Student: The target is a DUF1653 domain-containing protein from an unclassified Variovorax.

Target sequence: MLTAVPTYFRHTDGGIYALTCFGKHTEDASNVVVYRHVWPFEPDTWVRPASEWLSRFKHIPEAEVIKALKGDREAAQAAITAAKAKRRAAAASQ

Starting minibinder: QSRFRSLLSSSRLRRILRRIPRHFRRRARRLGYDLENDDDFYRFLDAVVARNPGMRDIIRAAGAGDSNDEDEDELAAMLSSPPMQQYFAALAR

The predicted pose of the binder on its target:
């Protein structure tokens, strides 16, 4: 059976996401990318300015996603939580 | 003329093309875009941006810096992504 394989990206904090579509923000017509969380937290849909995409995400192959899904979810969540806390602490010291 | 000529050199287009799956390249050709031809590739980018303005912002961000494998991989992945394929399938109808 053939199905469309999502295009996956890894965020700089470590989470895995999939591209959903492109759009415009109604308030100012700015361009956005719509994407969804895949691993290791619960699914959710997010929106971000298109101009920020390359600095936040790197493309990853499906094989990397399949490997991640077999991994320790709680450890991955803890690692990402720690990475977010470190980033926020660095931003606050500016 | 396409404004992407000043943002993405021919050599960058060649590196991006190498990362685009062959089945997508054949689909683009059936729609009138021979991606191995630079002029057609630039016209393909114009068509993509016409349907997906966010891709202009992404291409501009990539063009502002030096060529690198990660940006070229990302551009190729987005250009051949399922949302992009859906837009081109709709055009064929």
């Amino acid at each position: 059976m053939l199905t469309a394989v999502p295009t996956y990206f890894r965020h700089t904090d470590g989470g895995i996401y999939a591209l959903t579509c492109f759009g415009k923000h109604t308030e100012d017509a700015s361009n956005v990318v719509v994407y969804r969380h895949v691993w290791p937290f619960e699914p959710d849909t997010w929106v971000r300015p298109a101009s920020e995409w390359l600095s936040r995400f790197k493309h990853i192959p499906e094989a990397e996603v399949i490997k991640a899904l077999k991994g320790d979810r709680e450890a991955a969540q803890a690692a990402i939580t720690a990475a977010k806390a470190k980033r926020r602490a660095a931003a606050a010291s500016q | 003329q396409s404004r992407f000529r000043s943002l993405l050199s021919s050599s960058r287009l060649r590196r991006i093309l190498r990362r685009i799956p062959r089945h997508f390249r054949r689909r683009a050709r059936r729609l009138g875009y021979d991606l191995e031809n630079d002029d057609d590739f630039y016209r393909f980018l114009d068509a993509v941006v016409a349907r997906n303005p966010g891709m202009r912002d992404i291409i501009r961000a990539a063009g502002a810096g030096d060529s690198n494998d990660e940006d070229e991989d990302e551009l190729a992945a987005m250009l051949s992504s399922p949302p992009m394929q859906q837009y081109f399938a709709a055009l064929a109808r």

Tutor: All the structures and binding changes here are computed predictions, not measurements.

Student: What does P83R do in the binder?

Tutor: Predicted binding is sharply reduced. Binder P83, near the start of a helix, rests against L19, T20 and C21 on a target strand. With arginine, no reliable bound arrangement emerges. A long, charged side chain probably cannot replace the compact ring, so the starting design remains the incumbent.

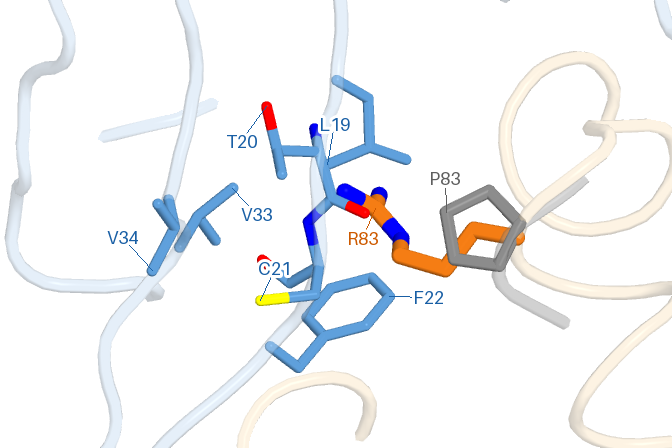
P83R laid onto the earlier pose near target L19, T20 and C21, with the old side chain gray, the new one orange and target residues blue. In every panel, a dashed line is a polar contact in that particular model; the discussion ignores those that don't recur across predictions.

Student: And G54A?

Tutor: The modelled interface improves, making this variant the incumbent. Binder G54 only grazes target F22, N31 and A50, whereas alanine packs against F22. Elsewhere, binder P83 gains contact with F22 and binder I58 loses target W53. The added methyl group plausibly fills a small gap and steadies its own helix.

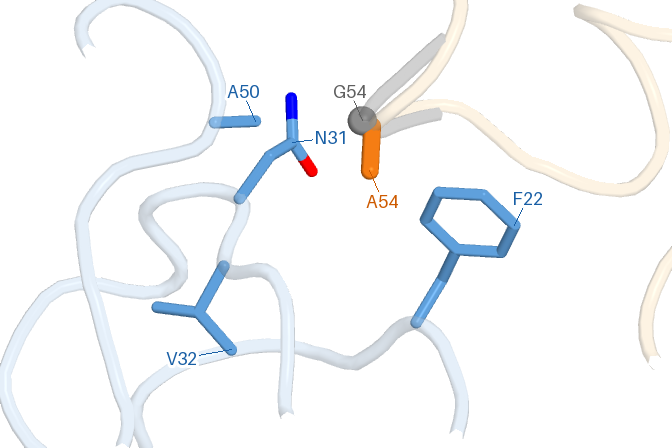
G54A with target F22, N31, V32 and A50.

Student: How does M78F fare?

Tutor: The modelled interface deteriorates badly. From its helix, binder M78 reaches a hydrophobic patch formed by target F9, L19, F22 and W53. Phenylalanine is hydrophobic too, yet the variant finds no dependable placement. Its rigid ring may be unable to follow a contour that flexible methionine can.

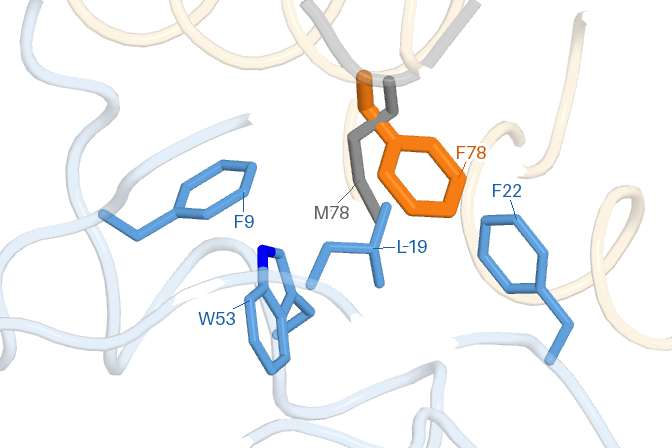
M78F laid onto the earlier pose, with target F9, L19, F22 and W53.

Student: What about D57L?

Tutor: Predicted binding is greatly reduced. Binder D57 hydrogen-bonds to target N31 and lies against it and the helical target residues A50 and S51. Leucine is similar in shape but has no polar atoms in its side chain, and the complex becomes uncertain. This spot seems to need a hydrogen-bonding partner.

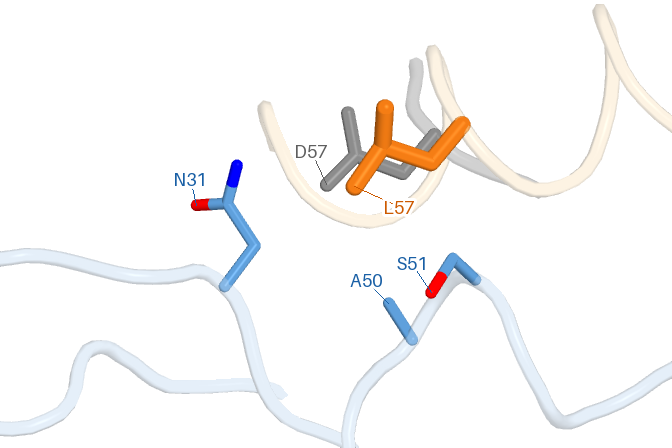
D57L with target N31, A50 and S51.

Student: What happens with P83W?

Tutor: Predicted binding is much reduced. In the incumbent, the proline sits on target L19, C21 and F22. Tryptophan offers more nonpolar surface but yields no convincing complex, perhaps because it is too bulky or because the binder backbone needs proline's constraint.

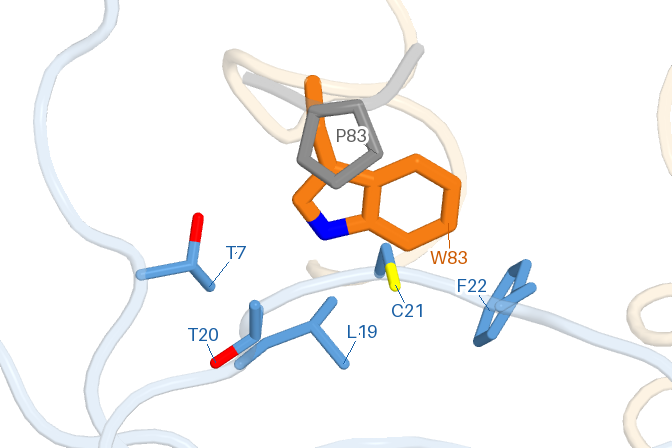
P83W with target L19, T20, C21 and F22.

Student: And A54L?

Tutor: The modelled interface deteriorates severely, so alanine stays. Binder A54 packs against target F22, while the leucine variant cannot be placed with any certainty. Taken with the glycine result, this suggests room for a methyl group and little more.

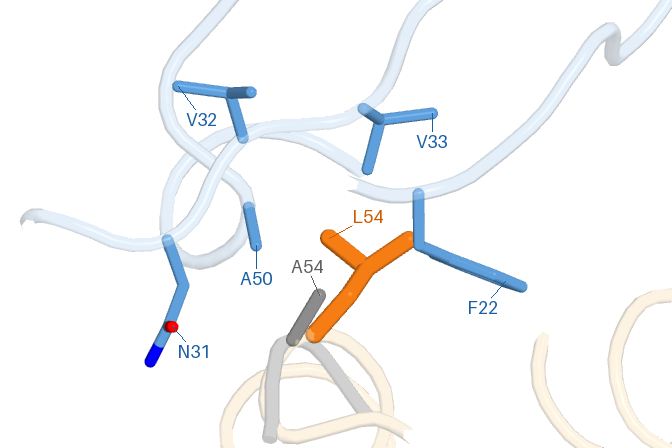
A54L laid onto the earlier pose, with target F22, N31, V33 and A50.

Student: What does I58A do?

Tutor: It reduces predicted binding by a wide margin. Binder I58 leans on A50 and L54 of the target helix, and with alanine no trustworthy arrangement remains. Trimming the branched side chain probably removes hydrophobic packing that holds the two helices together.

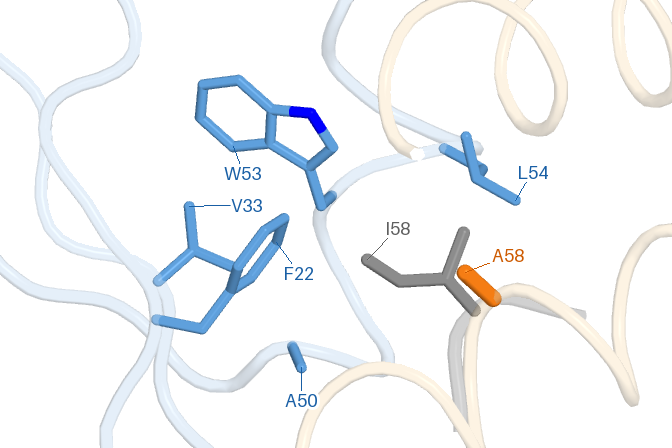
I58A with target A50, W53 and L54.

Student: How about A77K?

Tutor: The modelled interface deteriorates markedly. Binder A77 lies against H59 on a target strand, and lysine leaves the binder without a well-defined position. Its length or its charge may be hard to accommodate so close to the histidine.

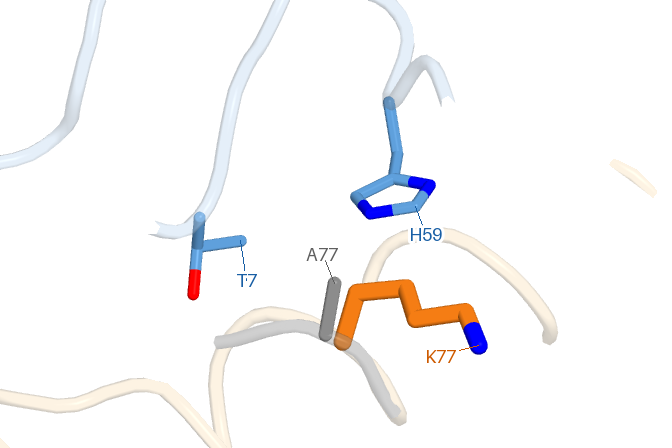
A77K with target T7 and H59.

Student: What comes of M78W?

Tutor: Predicted binding is heavily reduced. Methionine's packing with target F9, L19, F22 and W53 gives way to an unreliable complex. Tryptophan is larger than phenylalanine and similarly stiff, so it likely meets the same problem of shape.

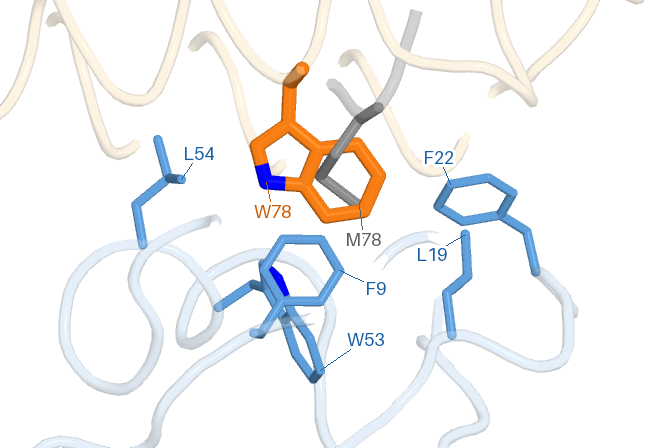
M78W with target F9, L19, F22 and W53.

Student: And M78A?

Tutor: Here too, predicted binding is far reduced, with no settled way of docking. Alanine should avoid crowding but is presumably too short to reach the target's hydrophobic patch. The three replacements together suggest that both reach and flexibility matter.

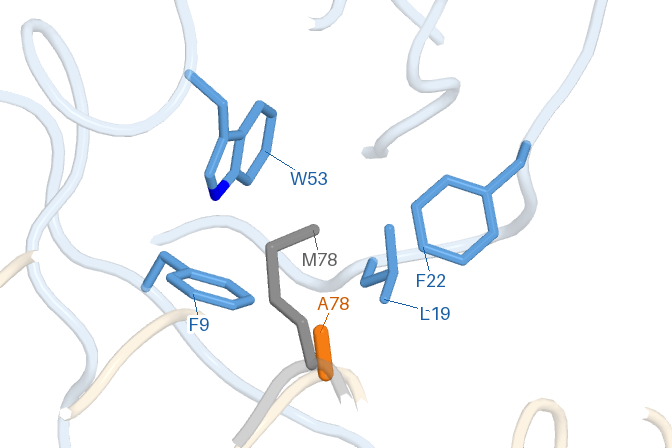
M78A laid onto the earlier pose, with target F9, L19, F22 and W53.

Student: What is the effect of P83D?

Tutor: The modelled interface deteriorates greatly. Proline's contacts with target L19, C21 and F22 have no dependable counterpart in the variant. Aspartate is small, so bulk is unlikely to be the whole story at this position. It gives up the ring and brings a charge to a largely nonpolar surface.

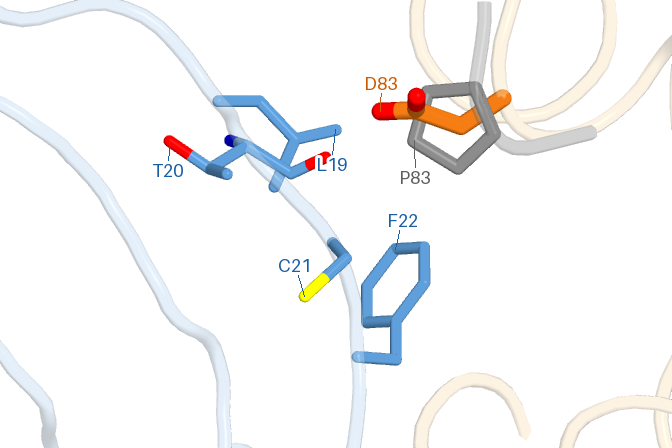
P83D with target L19, T20, C21 and F22.

Student: How does A77R turn out?

Tutor: Predicted binding is strongly reduced. Alanine packs against target H59, but arginine, like lysine, produces no credible bound structure. Both are long and positive, so these variants cannot separate size from charge. The G54A design is still the incumbent.

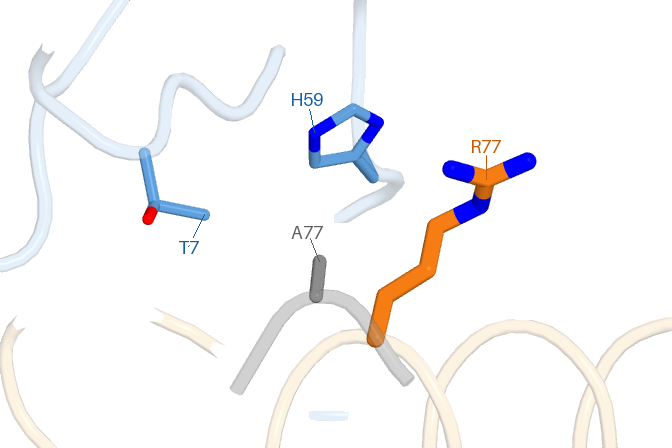
A77R with target T7 and H59.

Student: What about N52Q?

Tutor: Predicted binding is improved, and the change is kept. Binder N52, in a loop, hardly reaches target F22 in the incumbent, whereas glutamine packs against it. Binder A54 also picks up target N31. The extra methylene probably lets the side chain meet the ring while keeping its polar amide.

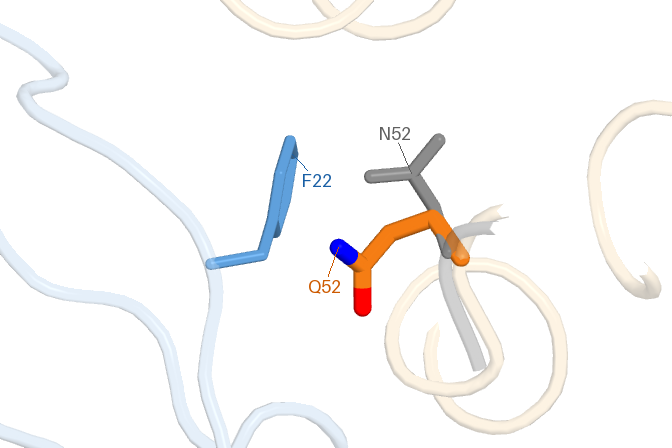
N52Q with target F22.

Student: And E70D?

Tutor: The modelled interface improves, so this becomes the incumbent. Binder E70, in a helix, packs against target K58 and forms a salt bridge with it. The shorter aspartate keeps the negative charge but only brushes the lysine. The contacts do not explain the gain.

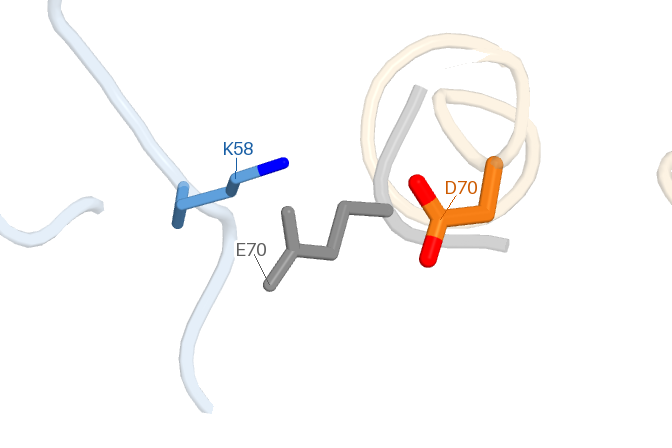
E70D with target K58.

Student: What does P83M do?

Tutor: Predicted binding is drastically reduced. The proline now touches target L19, T20, C21 and F22, and methionine leaves the docking in doubt. Since even a flexible, nonpolar replacement fares like the others, proline's ring shape or backbone constraint is probably what counts.

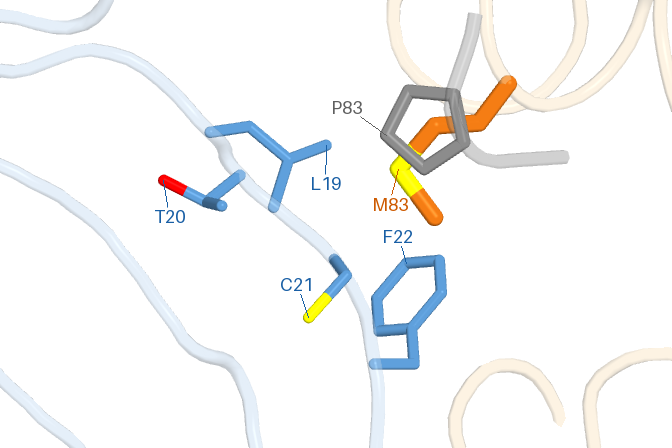
P83M with target L19, T20, C21 and F22.

Student: What happens with E74S?

Tutor: Predicted binding is improved, and serine joins the incumbent. Binder E74 packs against target L54, K58 and H59 and hydrogen-bonds to the H59 backbone. Serine gives up the packing but keeps a hydrogen bond to that backbone, while binder D70 now packs against K58. A small, neutral group may supply the bond without the cost of partly burying a charge.

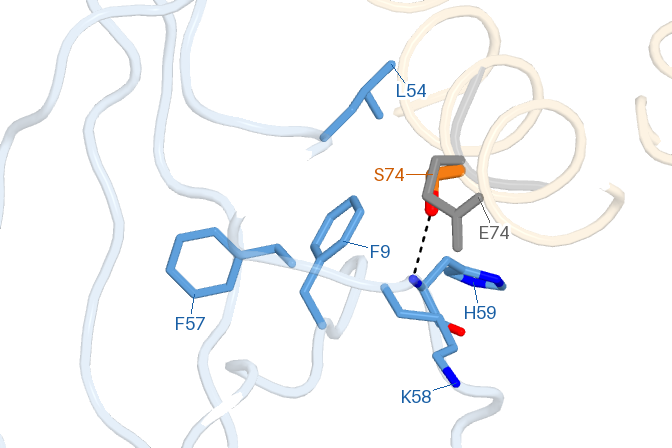
E74S with target L54, K58 and H59.

Student: How about A62F?

Tutor: Predicted binding is essentially unchanged, so the incumbent keeps alanine. Binder A62, in a helix, scarcely meets target L54. Phenylalanine does pack against it, but binder D71 loses its own contact with that leucine. The gain and the loss may cancel.

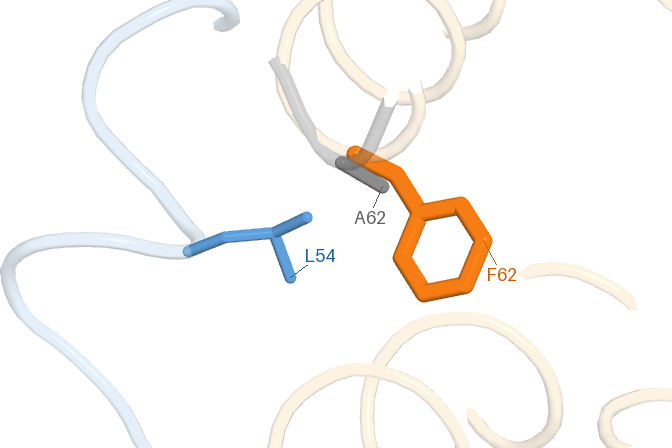
A62F with target L54.

Student: And A77D?

Tutor: The modelled interface deteriorates steeply, and the change is dropped. Alanine's packing against target H59 gives way to glancing contact with T7, F9 and H59, although binder I58 gains target F22. With either sign of charge disfavored, the site probably suits a small, uncharged side chain.

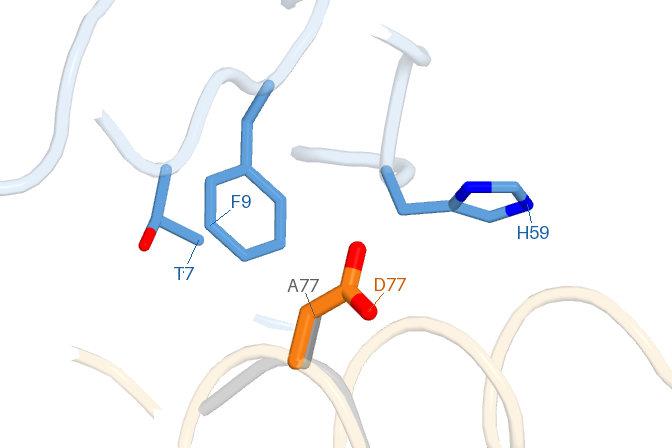
A77D with target T7, F9 and H59.

Student: Which design comes out best overall?

Tutor: The one carrying N52Q, G54A, E70D and E74S. Its predicted binding is greatly improved over the start, and its interface is modelled with confidence.

Its sequence: QSRFRSLLSSSRLRRILRRIPRHFRRRARRLGYDLENDDDFYRFLDAVVARQPAMRDIIRAAGAGDSNDDDEDSLAAMLSSPPMQQYFAALAR

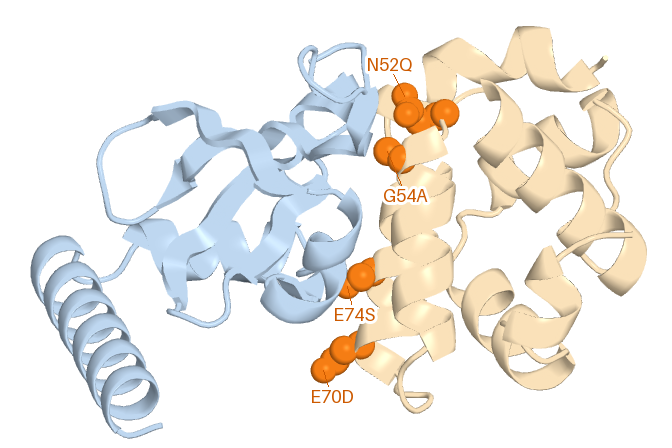
The final complex, with the target pale blue, the binder pale orange and the side chains that differ from the start as orange spheres.

Student: What does this target want from a binder?

Tutor: The predictions favor close-fitting cover of target F22 and its hydrophobic neighbors. Binder Q52, A54, M55, M78, P83 and M84 all meet that ring. They favor glutamine's reach at 52, just a methyl group at 54, flexible methionine at 78 and proline at 83, with the branched hydrophobe I58 against target A50 and L54.

Around that core, they favor polar partners: binder D57 hydrogen-bonding to target N31, a small serine at 74 bonding to the target H59 backbone, and aspartate at 70, which forms a salt bridge with target K58 in the final model. Binder D73 also hydrogen-bonds to H59, though it is never varied, and A77 packs against that histidine.

The predictions argue against extra bulk at binder position 54, aromatic rings at 78, trimming 58 or 78 to alanine, charge at 77, a hydrophobe at 57 and replacing P83. The changes they favor are modest adjustments of side-chain length and polarity around a preserved core.